Scientist: The target is an anti-sigma factor antagonist from Eubacteriales, possibly just one domain of it. What is the site like?

Colleague: It spans helices and loops, with a cluster of arginines, a hydrophobic patch and several acidic residues. All structures and binding effects here are computed, not measured, and may be mistaken.

Scientist: The target sequence is: MNVTIEKCGDELIAALAGEIDHHNSKQIREAIDAELERGGYKLLTFDLESVSFMDSSGIGIVLGRYKVVSKRGGRLRIINANRRVERILRMAGIFSIAEYRQRRA

The starting nanobody, our first reference, is: QVQLQESGGGLVQAGGSLRLSCKASGISVSTYDFTWYRQAPGKERELVALITIRGRIYTVDSVKGRFTISRDNVQNTVYLEMNNLKPEDTAVYYCNADDIKTRADYWGQGTQVTVSS

Numbering runs sequentially along each chain, with no antibody scheme. The first variant changes the binder's isoleucine 53 to aspartate, isoleucine 100 to leucine and lysine 101 to aspartate. Both isoleucines graze the target's Arg84, while Lys101 has no steady contact. What happens?

Colleague: It is a better predicted binder and becomes the reference. Asp53 in CDR2 forms a salt bridge with Arg84, and Leu100 in CDR3 packs against the target's Asn82, Arg83 and Arg84. Asp101 makes no lasting contact. Added negative charge and closer packing plausibly suit the arginines, though no mutation can be credited alone.

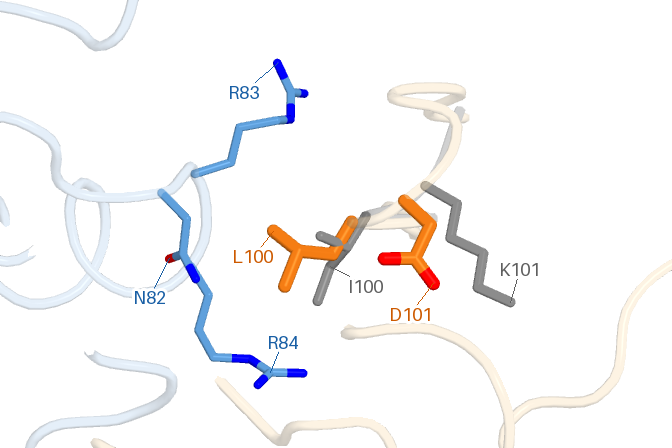
Isoleucine 100 to leucine and lysine 101 to aspartate near target Asn82, Arg83 and Arg84, with old side chains gray, new ones orange and target residues blue. These views use one predicted model apiece and draw its polar contacts as dashes; a bond that most other predictions lack is treated as absent in the text.

Scientist: Next come aspartate 53 to threonine, asparagine 96 to arginine and leucine 100 to phenylalanine. Asp53 and Leu100 have the contacts you describe, and Asn96 hydrogen-bonds to the target's Arg87.

Colleague: That gives a poorer predicted binder. Thr53 only brushes Arg84, Phe100 packs against just Asn82, and Arg96 sits near Arg83 and Arg87. The lost salt bridge and the repulsion between like charges may both contribute.

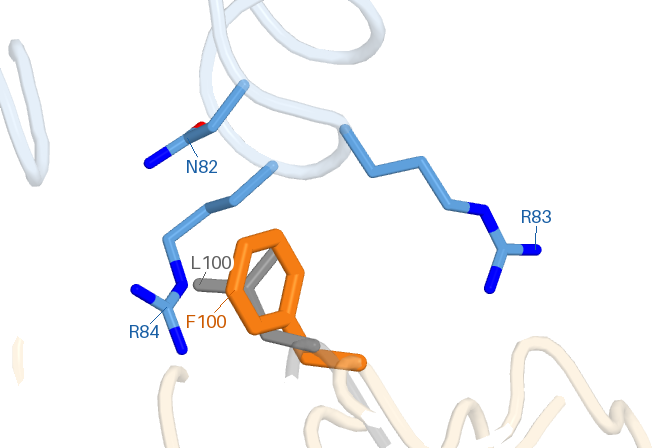
Leucine 100 to phenylalanine beside target Asn82, Arg83 and Arg84.

Scientist: What about aspartate 33 to glutamate with arginine 56 to phenylalanine? Asp33 in CDR1 pairs with Arg84. Arg56 in CDR2 pairs with the target's Glu19 and Asp21 and rests on its Phe53.

Colleague: The variant is a far poorer predicted binder, with no reliable placement on the target. Phenylalanine cannot form salt bridges, and glutamate may reach too far, but those are guesses from chemistry.

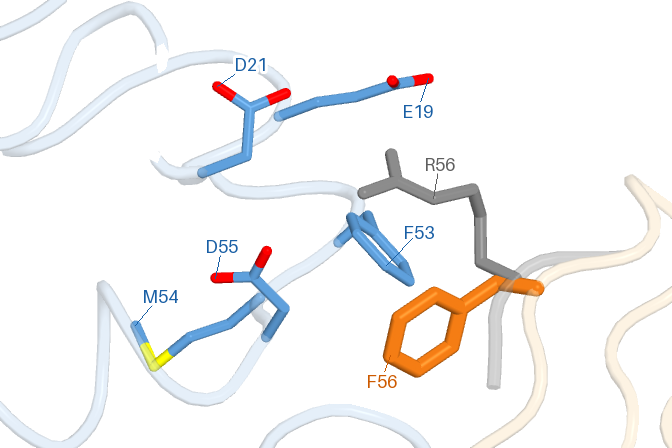
Arginine 56 to phenylalanine near target Glu19, Asp21 and Phe53.

Scientist: Take arginine 54 to isoleucine, arginine 56 to tyrosine and arginine 103 to aspartate. Arg54, like Arg56, forms a salt bridge with Glu19, while Arg103 lies against the target's Ala105.

Colleague: Again we get a much poorer predicted binder. Ile54 has no steady contact, and Tyr56 packs on Glu19 and Phe53 without charge pairing. Asp103 gains a salt bridge to Arg83, but that apparently cannot offset losing those at the acidic loop.

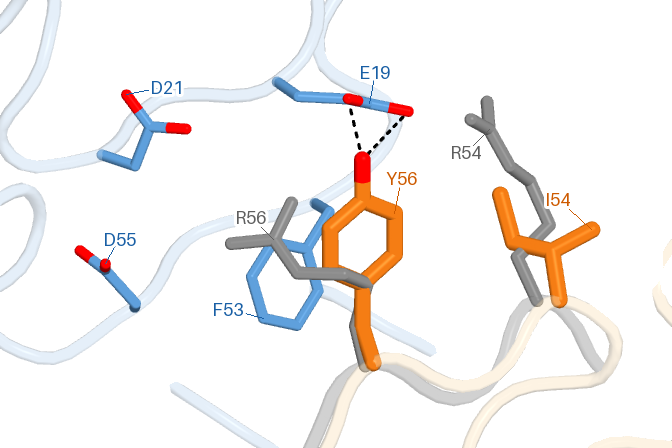
Arginine 56 to tyrosine and arginine 54 to isoleucine near target Glu19, Asp21 and Phe53.

Scientist: And leucine 50 to phenylalanine with aspartate 98 to glycine? Leu50 in CDR2 packs against the target's Arg87 and Met91. Asp98 in CDR3 forms salt bridges with Arg83 and Arg87.

Colleague: This is a far poorer predicted binder. Phe50 reaches the target's Phe53, Arg84, Arg87 and Ile88, but Gly98 loses contact and the binder's Asn96 loses its hydrogen bond. The ring may displace its neighbours, or glycine may leave a gap.

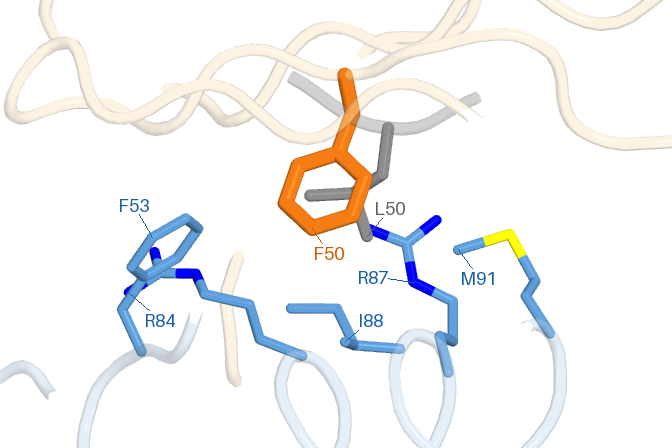
Leucine 50 to phenylalanine among target Phe53, Arg84, Arg87, Ile88 and Met91.

Scientist: With the same contacts at stake, what about leucine 50 to valine and aspartate 98 to isoleucine?

Colleague: The pair makes a poorer predicted binder. Val50 seems too short to keep hold of the target. Ile98 packs against Arg83 and Arg87 but cannot pair with their charges.

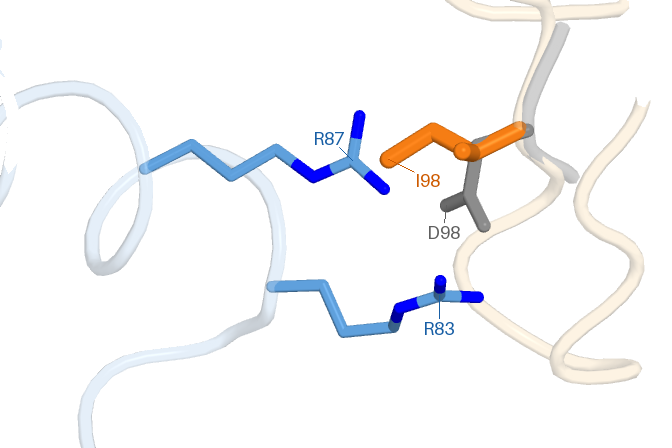
Aspartate 98 to isoleucine beside target Arg83 and Arg87.

Scientist: Now leucine 50 to tryptophan, with threonine 52 to glutamate. Leu50 touches Arg87 and Met91, and Thr52 packs against the target's Phe53 and Arg84.

Colleague: It is a much poorer predicted binder, and no trustworthy pose emerges. Both side chains grow, so crowding is plausible, as is the cost of putting a charge against an aromatic ring.

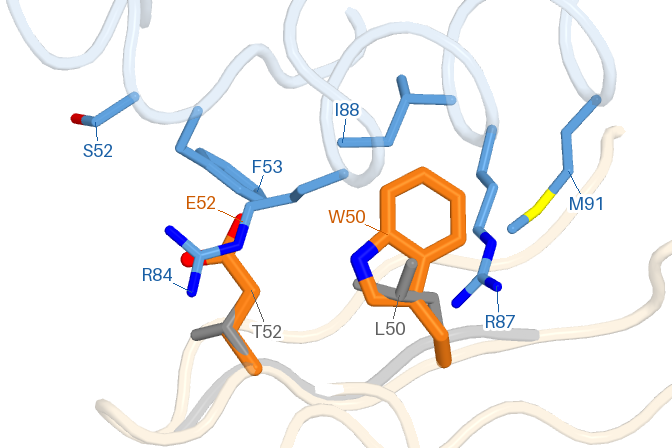
Leucine 50 to tryptophan and threonine 52 to glutamate, laid onto the reference pose near target Phe53, Arg84, Arg87 and Met91.

Scientist: What does aspartate 98 to tryptophan do alone, replacing those salt bridges to Arg83 and Arg87?

Colleague: It is about as good a predicted binder as the reference, which stays. Trp98 packs against Arg83, Arg84 and Arg87, while Leu50 loses its packing. Aromatic rings can stack with arginines, which may compensate. Negative charge therefore seems dispensable here.

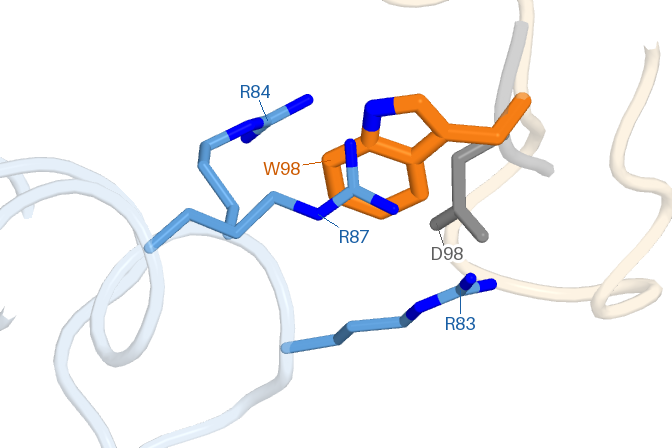
Aspartate 98 to tryptophan among target Arg83, Arg84 and Arg87.

Scientist: Then isoleucine 57 to threonine, in CDR2, where the isoleucine only grazes the target's Phe53?

Colleague: That yields a better predicted binder, and Thr57 is carried forward in the new reference. It too merely brushes Phe53, so the contacts don't explain the gain.

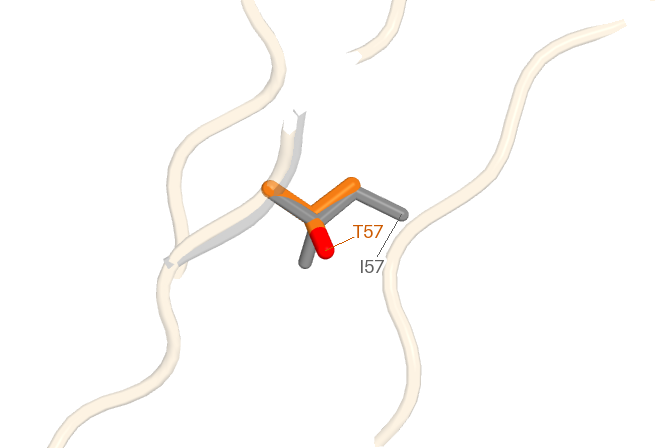
Isoleucine 57 to threonine, with no target residue close enough to be drawn.

Scientist: Consider aspartate 33 to phenylalanine, leucine 50 to isoleucine and aspartate 105 to serine. Asp33 pairs with Arg84, Leu50 packs on Arg87 and Met91, and Asp105 lightly touches Arg83 and Arg87.

Colleague: Together they make a far poorer predicted binder with no dependable pose. Removing acids that face the arginines is a likely cause, though isoleucine's different branching could also matter.

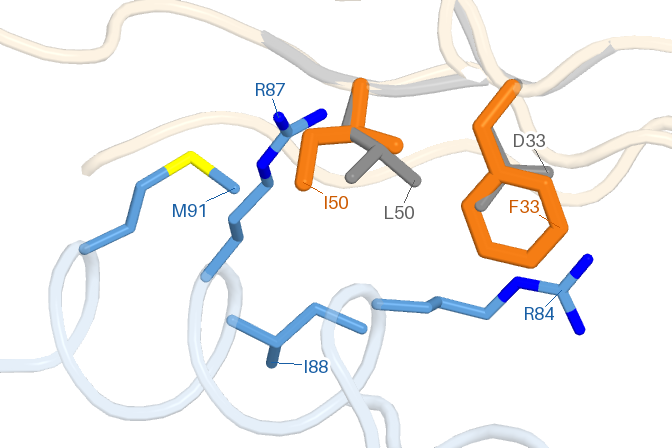
Leucine 50 to isoleucine and aspartate 33 to phenylalanine, laid onto the reference pose near target Arg84, Arg87, Ile88 and Met91.

Scientist: How about just aspartate 33 to asparagine, at that salt bridge with Arg84?

Colleague: Even this is a far poorer predicted binder, again without a reliable pose. Asparagine is nearly the same size but neutral, which suggests that Asp33's charge helps anchor the complex.

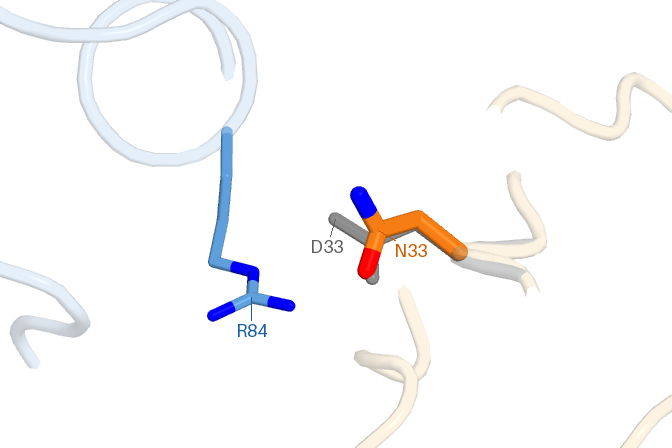
Aspartate 33 to asparagine, laid onto the reference pose beside target Arg84.

Scientist: Next is leucine 50 to methionine with asparagine 96 to histidine. Leu50 rests on Arg87 and Met91, and Asn96 hydrogen-bonds to Arg87.

Colleague: The result is a much poorer predicted binder. Met50 packs against Arg84, Arg87 and Ile88 instead, and His96 barely reaches Arg87. Either the shifted packing or the lost hydrogen bond could be responsible.

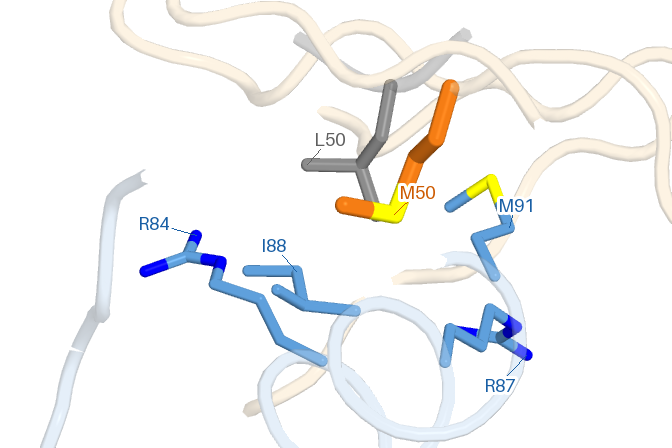
Leucine 50 to methionine among target Arg84, Arg87, Ile88 and Met91.

Scientist: And aspartate 98 to leucine with leucine 100 to tyrosine? Asp98 pairs with Arg83 and Arg87, and Leu100 now packs against Arg83 and Arg84.

Colleague: That variant is a poorer predicted binder. Leu98 keeps contact with its arginines but has neither a charge nor a ring to offer them. Tyr100 packs against Asn82 and hydrogen-bonds to it. Like phenylalanine earlier, it leaves Arg83 and Arg84, which may be costly.

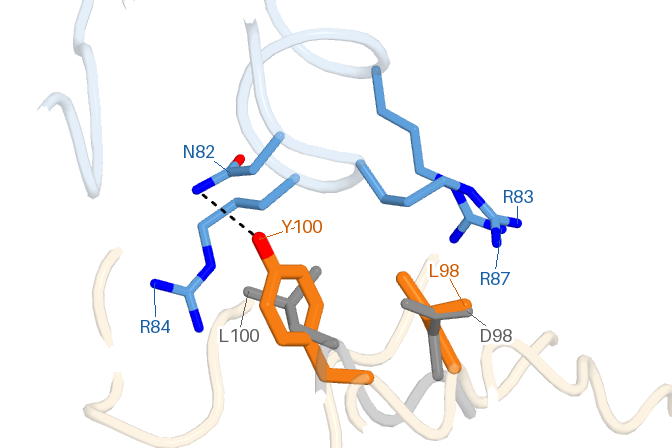
Leucine 100 to tyrosine and aspartate 98 to leucine near target Asn82, Arg83, Arg84 and Arg87.

Scientist: What of aspartate 33 to glutamate with aspartate 105 to tyrosine? Asp33 pairs with Arg84, while Asp105 skims Arg83 and Arg87.

Colleague: It is a far poorer predicted binder and cannot be placed with confidence. Both variants carrying Glu33 behave this way, so length may matter as well as charge, although each includes another mutation.

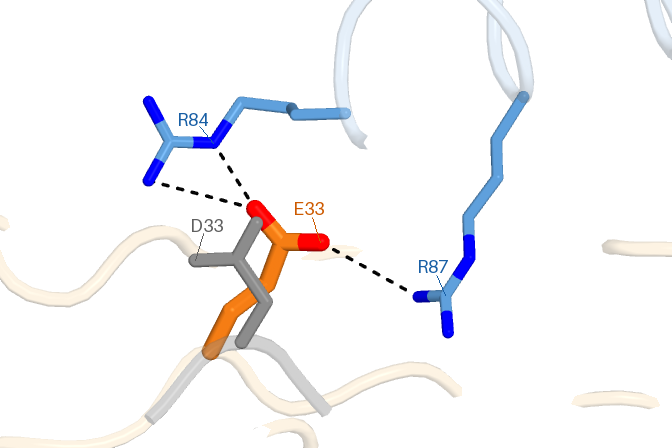
Aspartate 33 to glutamate near target Arg84 and Arg87.

Scientist: Now threonine 52 to serine and arginine 103 to asparagine. Thr52 packs on the target's Phe53 and Arg84, and Arg103 just touches Arg83.

Colleague: Here we have a better predicted binder, and both mutations enter the reference. Ser52 keeps the same partners, and Asn103 packs against Arg83 and hydrogen-bonds to it. The binder's Leu50 gains contact with Arg84 and Asp99 gains a backbone hydrogen bond to Arg83, though Asn96 loses its bond to Arg87. The smaller serine may allow a closer fit, but its share isn't isolated.

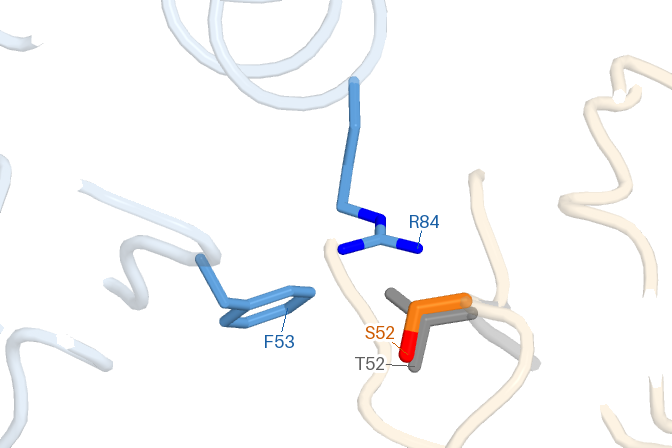
Threonine 52 to serine beside target Phe53 and Arg84.

Scientist: What about valine 29 to isoleucine and asparagine 103 to arginine? Val29 in CDR1 has no steady target contact, and Asn103 has that hydrogen bond to Arg83.

Colleague: This is a better predicted binder and replaces the reference. Ile29 also stays clear of the target, and Arg103 brings a like charge close to Arg83. The binder's Leu100 gains a backbone hydrogen bond to Arg83, perhaps from a shift in the loop, but the mutated residues' own contacts don't explain the improvement.

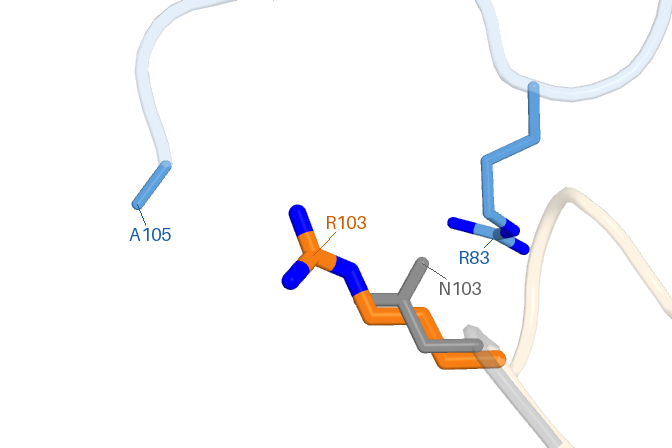
Asparagine 103 to arginine near target Arg83 and Ala105.

Scientist: Which design is best overall?

Colleague: That last one, a far better predicted binder than the start, with a confidently modelled interface. It carries Ile29, Ser52, Asp53, Thr57, Leu100 and Asp101, with Arg103 restored.

Its sequence is: QVQLQESGGGLVQAGGSLRLSCKASGISISTYDFTWYRQAPGKERELVALISDRGRTYTVDSVKGRFTISRDNVQNTVYLEMNNLKPEDTAVYYCNADDLDTRADYWGQGTQVTVSS

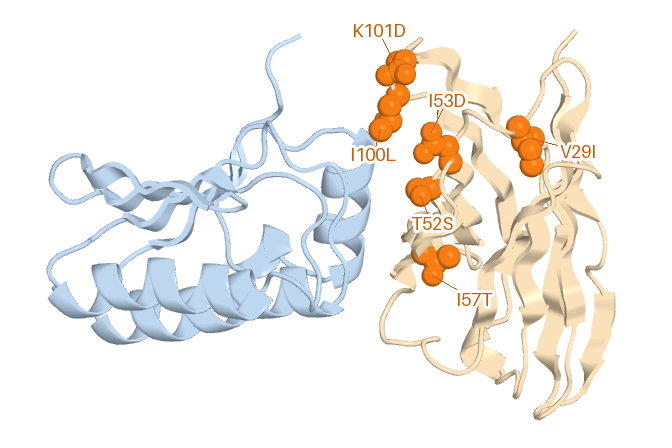
The whole final complex, with the target pale blue, the binder pale orange and side chains that differ from the start as orange spheres.

Scientist: So what does this target want from a binder?

Colleague: The predictions favor matching charges on both sides of a hydrophobic patch. The target's Arg84 takes the binder's Asp33 and Asp53, with the clearest evidence for Asp33. Its Arg83 and Arg87 take Asp98, where tryptophan does about as well, and Leu100 packs against Arg83 and Arg84. Across the site, the binder's Arg54 and Arg56 pair with Glu19, and Arg56 also reaches Asp55 in the final model.

The target's Ile59, Ile88 and Met91 are covered by the binder's Tyr58, with framework Leu47 and Val60 also on Met91, though these binder positions are untested. The predictions also favor leucine at binder position 50 and a small side chain at 52.

They argue against replacing Asp33, stripping the arginines from 54 and 56, or putting a ring at 100 or a larger residue at 96. Apart from the Asp33 warning, these cautions rest on combined mutations and are less certain.